# Fitting a helical minibinder to a P-II protein

This site poses a mixed chemical problem. The target, a putative nitrogen regulatory protein P-II from Thermotogae, offers strands lined with isoleucine, leucine and phenylalanine, and a short helical stretch with more hydrophobic side chains. Lysines, glutamates and polar loops lie among them, so a binder has to cover oily surface while accommodating groups that like water.

The target sequence: MSDVCAIIAIVERGRAEEIVKAARAAGARGATVSFGRGTSDNEIKKFLHINVESSKEIILILTKRSDLDGIFQAVVDSGKLEEEGKGIAFVLDVPKMVGRL

The starting binder, 83 residues with three helices at the interface: SYKEKAIKEIKKVIKKRKKQLKELEERGGDPLAINILKVLIRVLEFLEKKLKKASDDEKKIRGILSYAGDAMDFADDMVRKLQ

Co-folded model of the target and the binder:
Amino acid sequence: MSDVCAIIAIVERGRAEEIVKAARAAGARGATVSFGRGTSDNEIKKFLHINVESSKEIILILTKRSDLDGIFQAVVDSGKLEEEGKGIAFVLDVPKMVGRL
Amino acid sequence: SYKEKAIKEIKKVIKKRKKQLKELEERGGDPLAINILKVLIRVLEFLEKKLKKASDDEKKIRGILSYAGDAMDFADDMVRKLQ
């Protein structure tokens, strides 16, 4: 049974490296960063008239549930995510995990 | 106001996503897709609260909504890859 969670953070460009460093200092063993610009033109993006101008970074951290609170707080603090407009973070349960790396 | 229009838009999206979730649950959809959609709805509700508390500044309101849009793209992309 998997006790793994995924922390997802969407932040301004240039912020991911600092956040990943803080997460690793709090115990995260790995993080992936990608630049978020999907091909979807969802209802919110149509309202905003955004075409391809978002330069946000998406951080994915897989962590054990036992480490979640510490690592999540490190992400929130380093990303200043309680300040308006700095970003958001949320958690997904990972009920199943398959893979050999 | 721009703020009021933005709040109406995100509320509309939340309602649509809740309907999608209900339909997915009723037909026994992929449990991971259901989980992702549940989390997206919670994220959108959190951002709606942020919109309500924000000053009526168009740049600030657009900034909050842009994260809602990016969260929706992320969730939709993940669900699409499960199918």

All structures and outcomes here are computed, and none comes from a binding experiment. Each round changes the best binder so far, called the template, and is judged against it.

## Round 1: aspartate 70 to asparagine

The binder's Asp70, in helix 3, rests on target Ile10, forms salt bridges with Lys45 and Lys56, and hydrogen bonds to Ser54. How does an asparagine version compare?

It is predicted to bind more weakly. Asn70 touches target Ile10 and Lys56 but loses the bridges and hydrogen bond, probably leaving a polar group with too little to repay its burial.

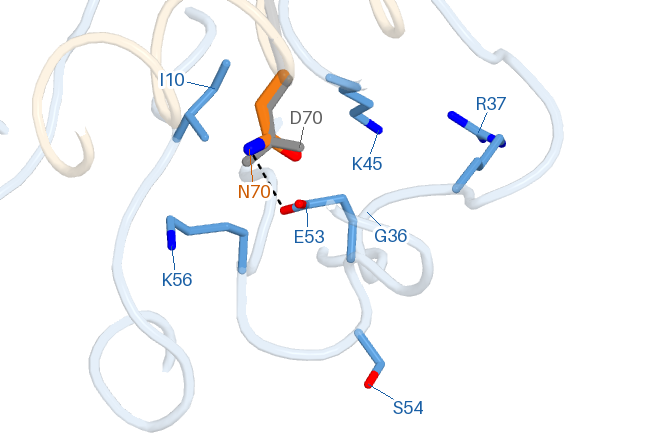
Aspartate 70 to asparagine near target Ile10, Lys45 and Lys56, with the old side chain gray, the new one orange and target residues blue. Here and below, any dashes link polar atoms that lie close in one sampled model; the description keeps to bonds found in a majority of the models.

## Round 2: phenylalanine 74 to tryptophan

Phe74, in helix 3, lies against target Ile8, Ile58 and Phe90. Would tryptophan bind better or worse?

Better, by prediction, and Trp74 joins the template. It keeps those partners and reaches target Leu92, so the larger ring likely covers the hydrophobic strands more completely.

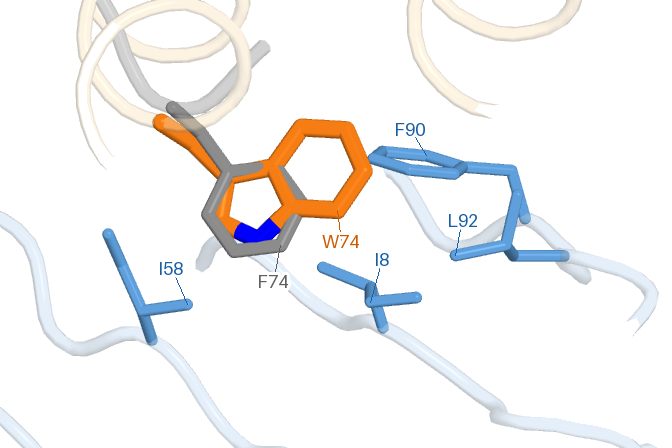
Phenylalanine 74 to tryptophan, with target Ile8, Ile58, Phe90 and Leu92.

## Round 3: alanine 6 to phenylalanine

Ala6, in helix 1, touches target Phe47. Is phenylalanine worth keeping here?

No, predicted binding declines. The ring adds target Leu48, but the binder's Tyr2 loses Phe47, suggesting that bulk crowds this corner.

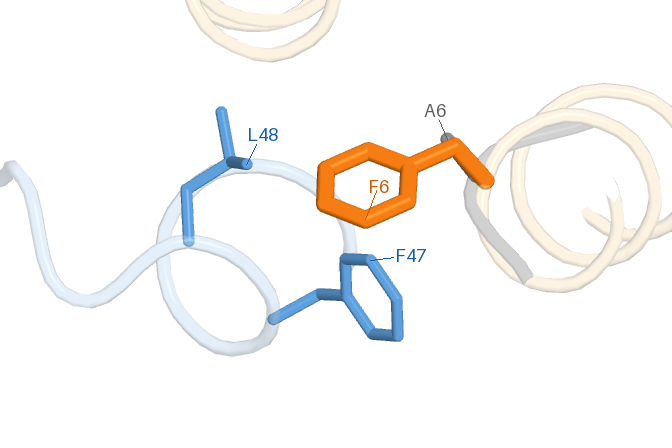
Alanine 6 to phenylalanine, with target Phe47 and Leu48.

## Round 4: isoleucine 10 to asparagine, proline 31 to valine, arginine 62 to glutamine

Ile10 in helix 1 grazes target Ile44, and Pro31 in helix 2 grazes target Pro95. Arg62 in helix 3 leans on target Leu48 and hydrogen bonds to its backbone. Should these changes raise affinity?

No, a decrease is expected. Val31 settles against target Pro95, Asn10 stays marginal, and Gln62 keeps its packing without the hydrogen bond. The cost cannot be assigned to any one change.

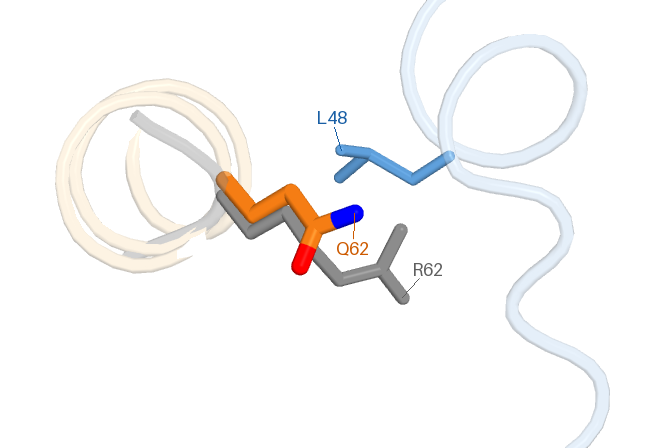
Arginine 62 to glutamine, with target Leu48.

## Round 5: arginine 62 to serine

What's the verdict on serine alone replacing Arg62, with its side-chain and backbone contacts at target Leu48?

Neutral: predicted binding is about the same, and the template stays. Ser62 hardly reaches target Leu48, so the arginine's hydrogen bond appears dispensable.

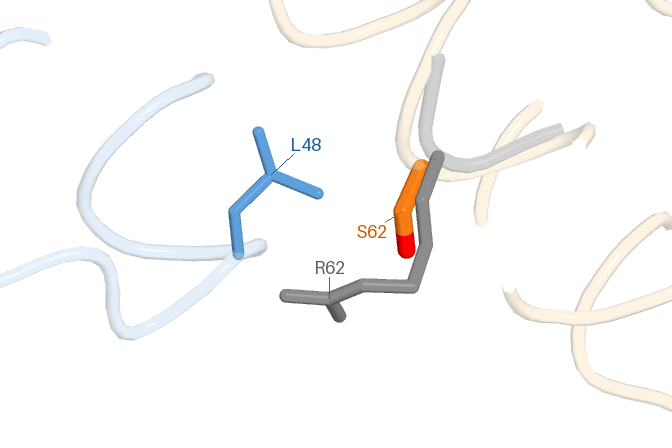
Arginine 62 to serine, with target Leu48.

## Round 6: glutamate 9 to leucine

Glu9, in helix 1, lies against target Phe47. How does leucine compare?

It is modelled to bind about as well, and Glu9 stays. Leu9 adds target Ile44 while the binder's Ala6 loses Phe47, perhaps an even trade.

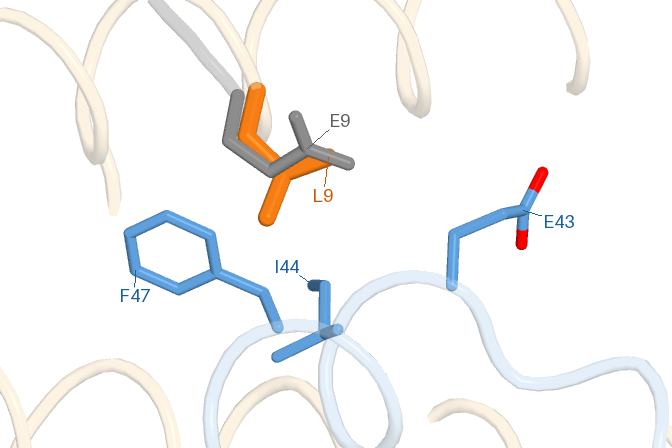
Glutamate 9 to leucine, with target Glu43, Ile44 and Phe47.

## Round 7: leucine 32 to isoleucine, isoleucine 36 to methionine

In helix 2, Leu32 touches target Pro95 and Ile36 touches target Leu92. Would the changed pair bind better or worse?

Far worse, in the prediction. Neither replacement holds a steady contact, and the binder's Asn35 loses its hydrogen bond to the backbone of target Asp93. Shape seems to matter here, since both replacements are still hydrophobic.

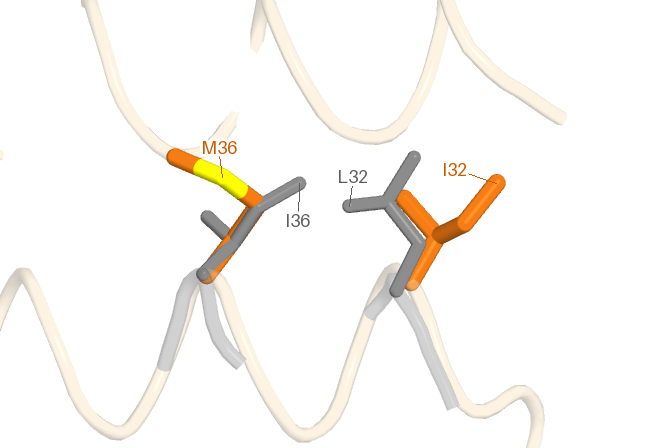
Leucine 32 to isoleucine and isoleucine 36 to methionine, with the old binder laid onto the new pose and no target residue near enough to draw.

## Round 8: arginine 62 to lysine, glycine 69 to alanine, tryptophan 74 to phenylalanine

Along helix 3, Arg62 holds target Leu48, the Gly69 backbone hydrogen bonds to target Asn42, and Trp74 covers the strands. Is this set worth adopting?

No, computed binding falls. Lys62 loses the hydrogen bond to target Leu48, Ala69 adds Ile44, and Phe74 misses Ile58. Round 2 makes the smaller ring a plausible contributor.

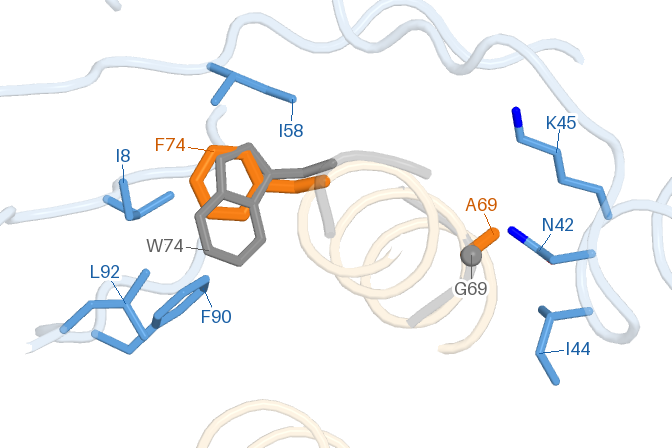
Tryptophan 74 to phenylalanine and glycine 69 to alanine, with target residues including Asn42, Ile44, Ile58 and Phe90.

## Round 9: arginine 62 to tryptophan, serine 66 to tyrosine, tryptophan 74 to valine

Ser66 hydrogen bonds to target Lys56, and sits in helix 3 between Arg62, on target Leu48, and Trp74, on the strands. Is affinity expected to rise?

No, a large drop is predicted. Trp62 and Tyr66 reach target Ile50, but the serine's hydrogen bond disappears and Val74 falls short of target Phe90 and Leu92. The new peripheral contacts apparently cannot offset the central losses.

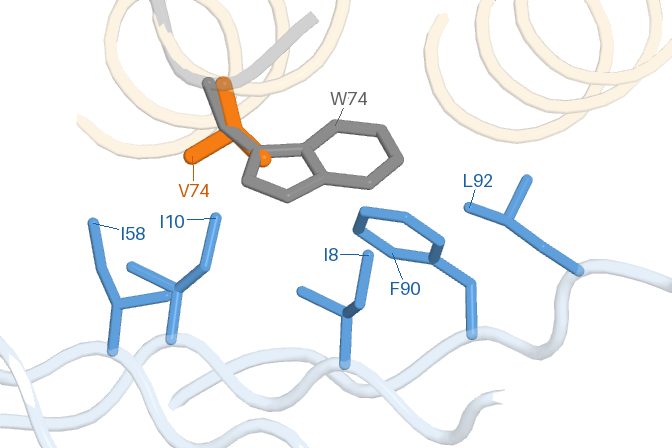
Tryptophan 74 to valine, with target Ile8, Ile58, Phe90 and Leu92.

## Round 10: valine 43 to leucine

Val43, in helix 2, rests on target Phe90. What's the verdict on leucine?

Strongly unfavourable for predicted binding. Leu43 keeps target Phe90 and adds Ile88, so its contacts do not explain the drop. The longer side chain may fit poorly.

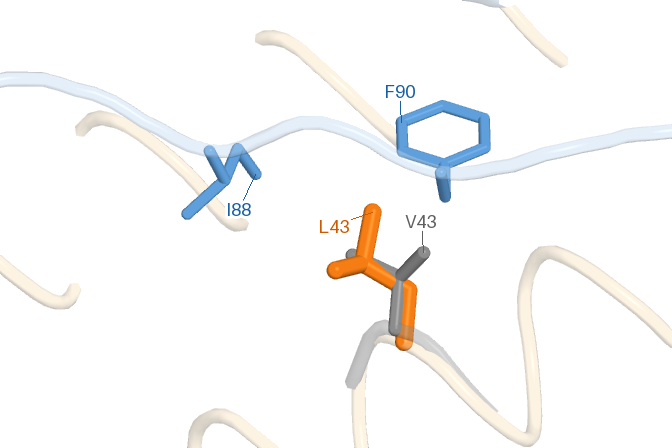
Valine 43 to leucine, with target Ile88 and Phe90.

## Round 11: leucine 32 to proline

Leu32 sets helix 2 against target Pro95. How does proline compare?

It is predicted to bind less tightly. Pro32 makes no lasting contact, as with isoleucine in round 7, which suggests that leucine's reach is useful.

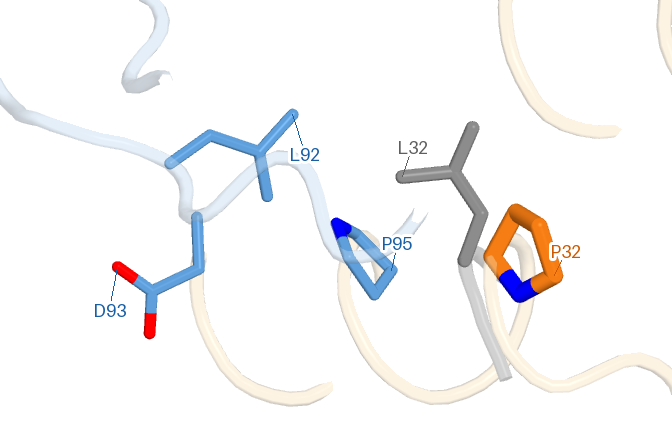
Leucine 32 to proline, with target Leu92, Asp93 and Pro95.

## Round 12: lysine 5 to tyrosine, lysine 60 to asparagine

Lys5 in helix 1 lies on target Phe47, and Lys60 in helix 3 forms a salt bridge with target Glu84. Better or worse with both replaced?

Worse, as computed. Tyr5 still touches target Phe47, while Asn60 offers Glu84 only a hydrogen bond. The lost charge pairing may be responsible, though neither change is tested alone.

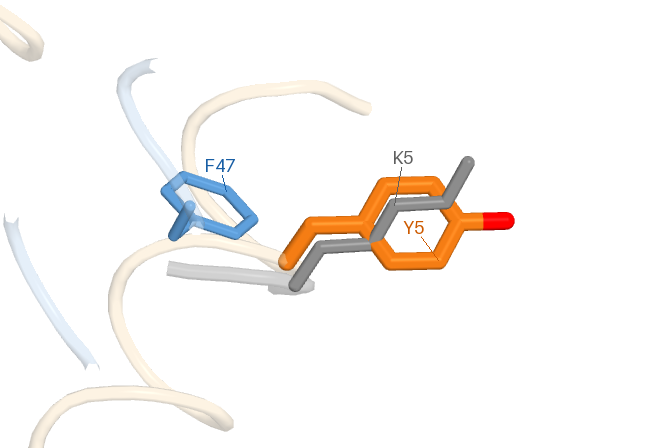
Lysine 5 to tyrosine, with target Phe47.

## Round 13: valine 43 to isoleucine, tyrosine 67 to methionine

Val43 touches target Phe90. Tyr67, in helix 3, nestles among target Ile10, Lys56, Gly87 and Ile88, and hydrogen bonds to the Gly85 backbone. Are these changes worth keeping?

No, predicted binding declines sharply. Ile43 retains target Phe90, but Met67 keeps only Ile88, and helix 2 loses contacts. Both the missing ring and the extra bulk at 43 could contribute.

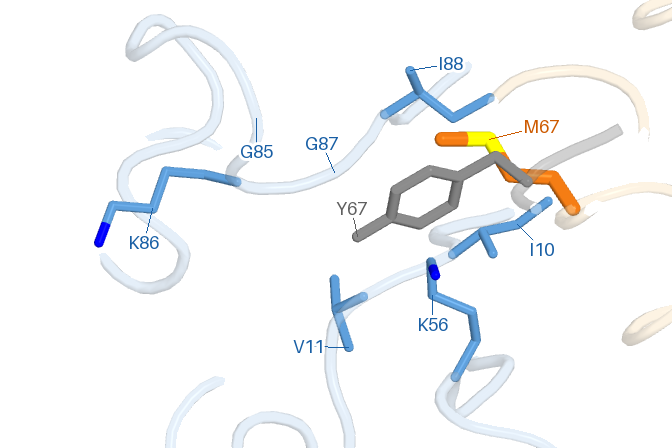
Tyrosine 67 to methionine, with target Ile10, Lys56, Gly85, Gly87 and Ile88.

## Round 14: alanine 6 to arginine

Ala6 sits against target Phe47. Should arginine increase affinity?

No, a decrease is expected. Arg6 touches target Phe47, but the binder's Tyr2 and Lys5 both lose it. As in round 3, a large side chain seems to displace its neighbours.

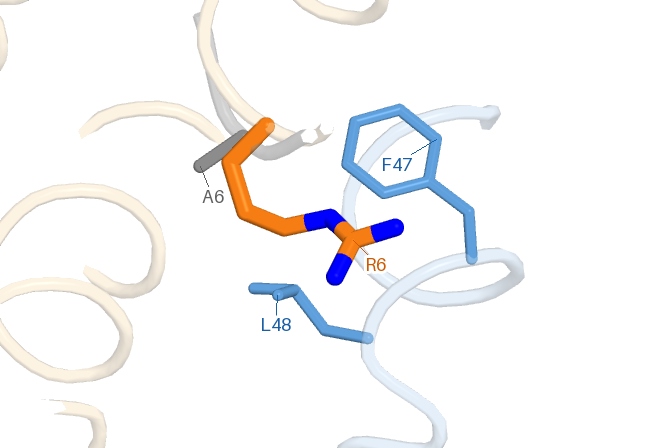
Alanine 6 to arginine, with target Phe47 and Leu48.

## Round 15: aspartate 70 to threonine, methionine 72 to isoleucine

Asp70 pairs with target Lys45 and Lys56, while Met72, also in helix 3, rests on target Asn42 and Ile44. What's the verdict?

Favourable: predicted binding improves, and both changes enter the template. Thr70 packs against target Ile10, Lys56 and Ile58, Ile72 keeps the methionine's partners, and the binder's Tyr67 now hydrogen bonds to target Glu12. The salt bridges are apparently replaceable. Threonine's methyl group may supply packing that asparagine could not, although Ile72 could share the credit.

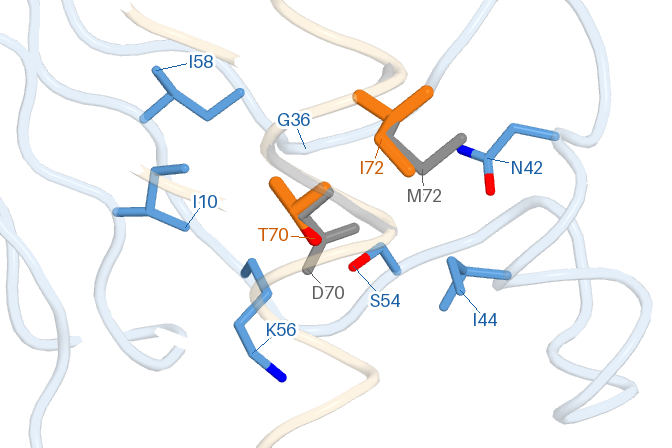
Aspartate 70 to threonine and methionine 72 to isoleucine, with target Ile10, Asn42, Ile44, Lys56 and Ile58.

## Round 16: alanine 71 to arginine

Ala71, in helix 3, only brushes target Ile10. How does arginine compare?

Predicted binding is far weaker, and the variant cannot be placed reliably on the target. A long, charged side chain probably has no room over these hydrophobic strands.

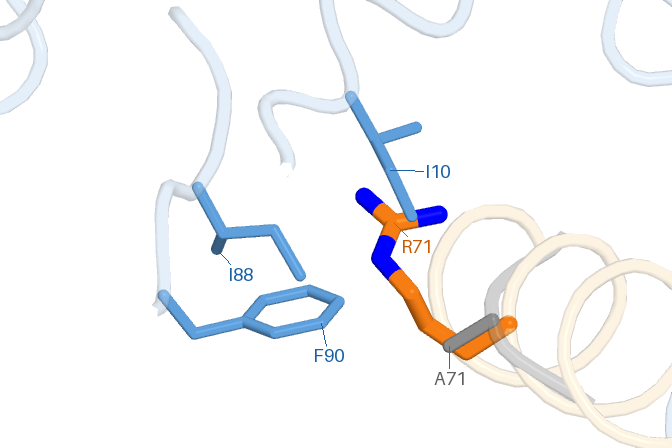
Alanine 71 to arginine, laid onto the earlier design's pose, with target Ile10, Ile88 and Phe90.

## Round 17: tyrosine 2 to phenylalanine, tyrosine 67 to aspartate

Tyr2, in helix 1, touches target Phe47. Tyr67 packs among target Ile10, Lys56, Gly87 and Ile88 and bonds to Glu12. Would the variant bind better or worse?

Much worse, by prediction, and the binder shifts position. Phe2 keeps target Phe47, while Asp67 bonds to the backbone of target Gly85 and Gly87 but abandons Ile10 and Lys56. Losing the ring at 67 is the likelier cause.

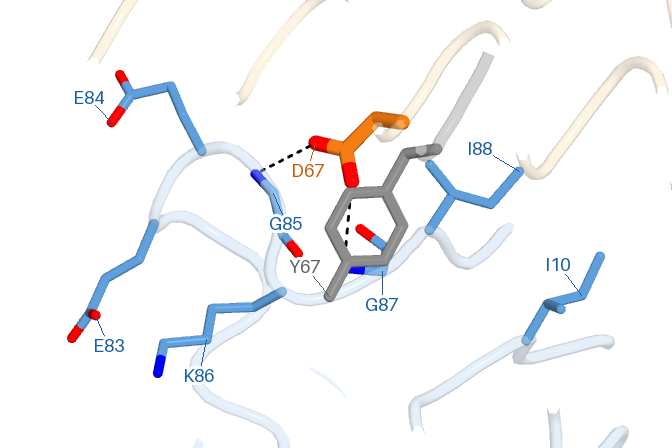
Tyrosine 67 to aspartate, with target Ile10, Gly85, Gly87 and Ile88.

## Round 18: phenylalanine 46 to methionine, glycine 69 to glutamine, methionine 78 to glutamate

Phe46 in helix 2 grazes target Ile88. In helix 3, the Gly69 backbone bonds to target Asn42, and Met78 has no stable contact. Is this set worth adopting?

Yes, predicted binding improves, and all three are carried forward. Met46 packs against target Ile88, and Gln69 hydrogen bonds to target Asn42 and the backbone of Ser40 and Lys45. Glu78 stays clear. Glutamine's amide, both donor and acceptor, plausibly suits this polar stretch, but its contribution is not isolated.

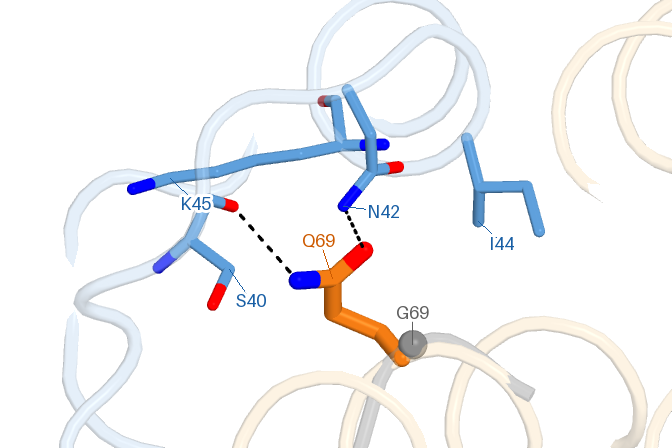
Glycine 69 to glutamine, with target Ser40, Asn42, Ile44 and Lys45.

## Round 19: valine 43 to leucine

Val43 still rests on target Phe90. Should leucine raise affinity in this template?

No, a large decrease is expected. Leu43 keeps the same partner, so the contacts offer no explanation, but the echo of round 10 suggests a tight space.

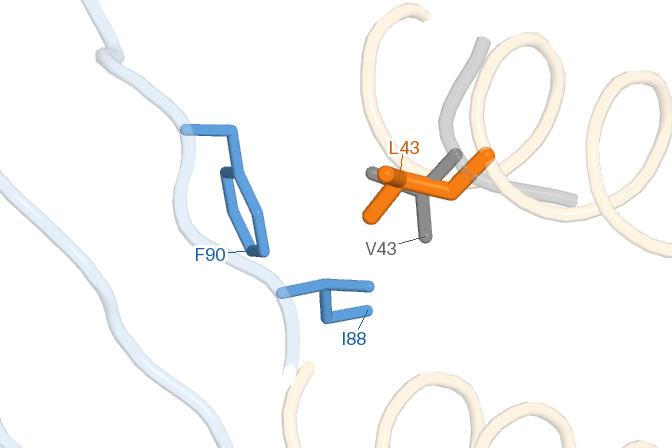
Valine 43 to leucine, with target Ile88 and Phe90.

## What this target wants

The best design is the round 18 template, with Met46, Gln69, Thr70, Ile72, Trp74 and Glu78. It is predicted to bind far better than the start, with a confidently modelled interface.

Its sequence: SYKEKAIKEIKKVIKKRKKQLKELEERGGDPLAINILKVLIRVLEMLEKKLKKASDDEKKIRGILSYAQTAIDWADDEVRKLQ

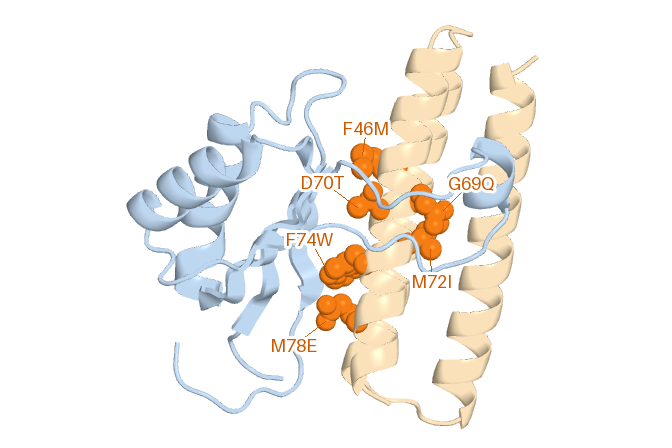
The final complex, with the target pale blue, the binder pale orange and side chains that differ from the start as orange spheres.

The predictions favor a helix 3 that covers the target's strands, with tryptophan at 74 over Ile8, Ile58, Phe90 and Leu92, and tyrosine at 67 between Ile10 and the Gly87 loop. They also favor threonine at 70 together with isoleucine at 72, and glutamine at 69, facing the polar stretch around target Asn42, together with Met46 and Glu78.

Helix 2 does best with closely fitted hydrophobic residues: Leu32 by target Pro95, Ile36 by Leu92 and Val43 on Phe90. At the edges, the binder's Lys60 is probably worth keeping opposite target Glu84, while positions 9 and 62 tolerate some substitution.

The predictions argue against bulk in place of the binder's Ala6, Val43 or Ala71, against proline at 32 or asparagine at 70, and against shrinking the rings at 67 and 74. An extra contact is of little use here if the side chain making it does not fit.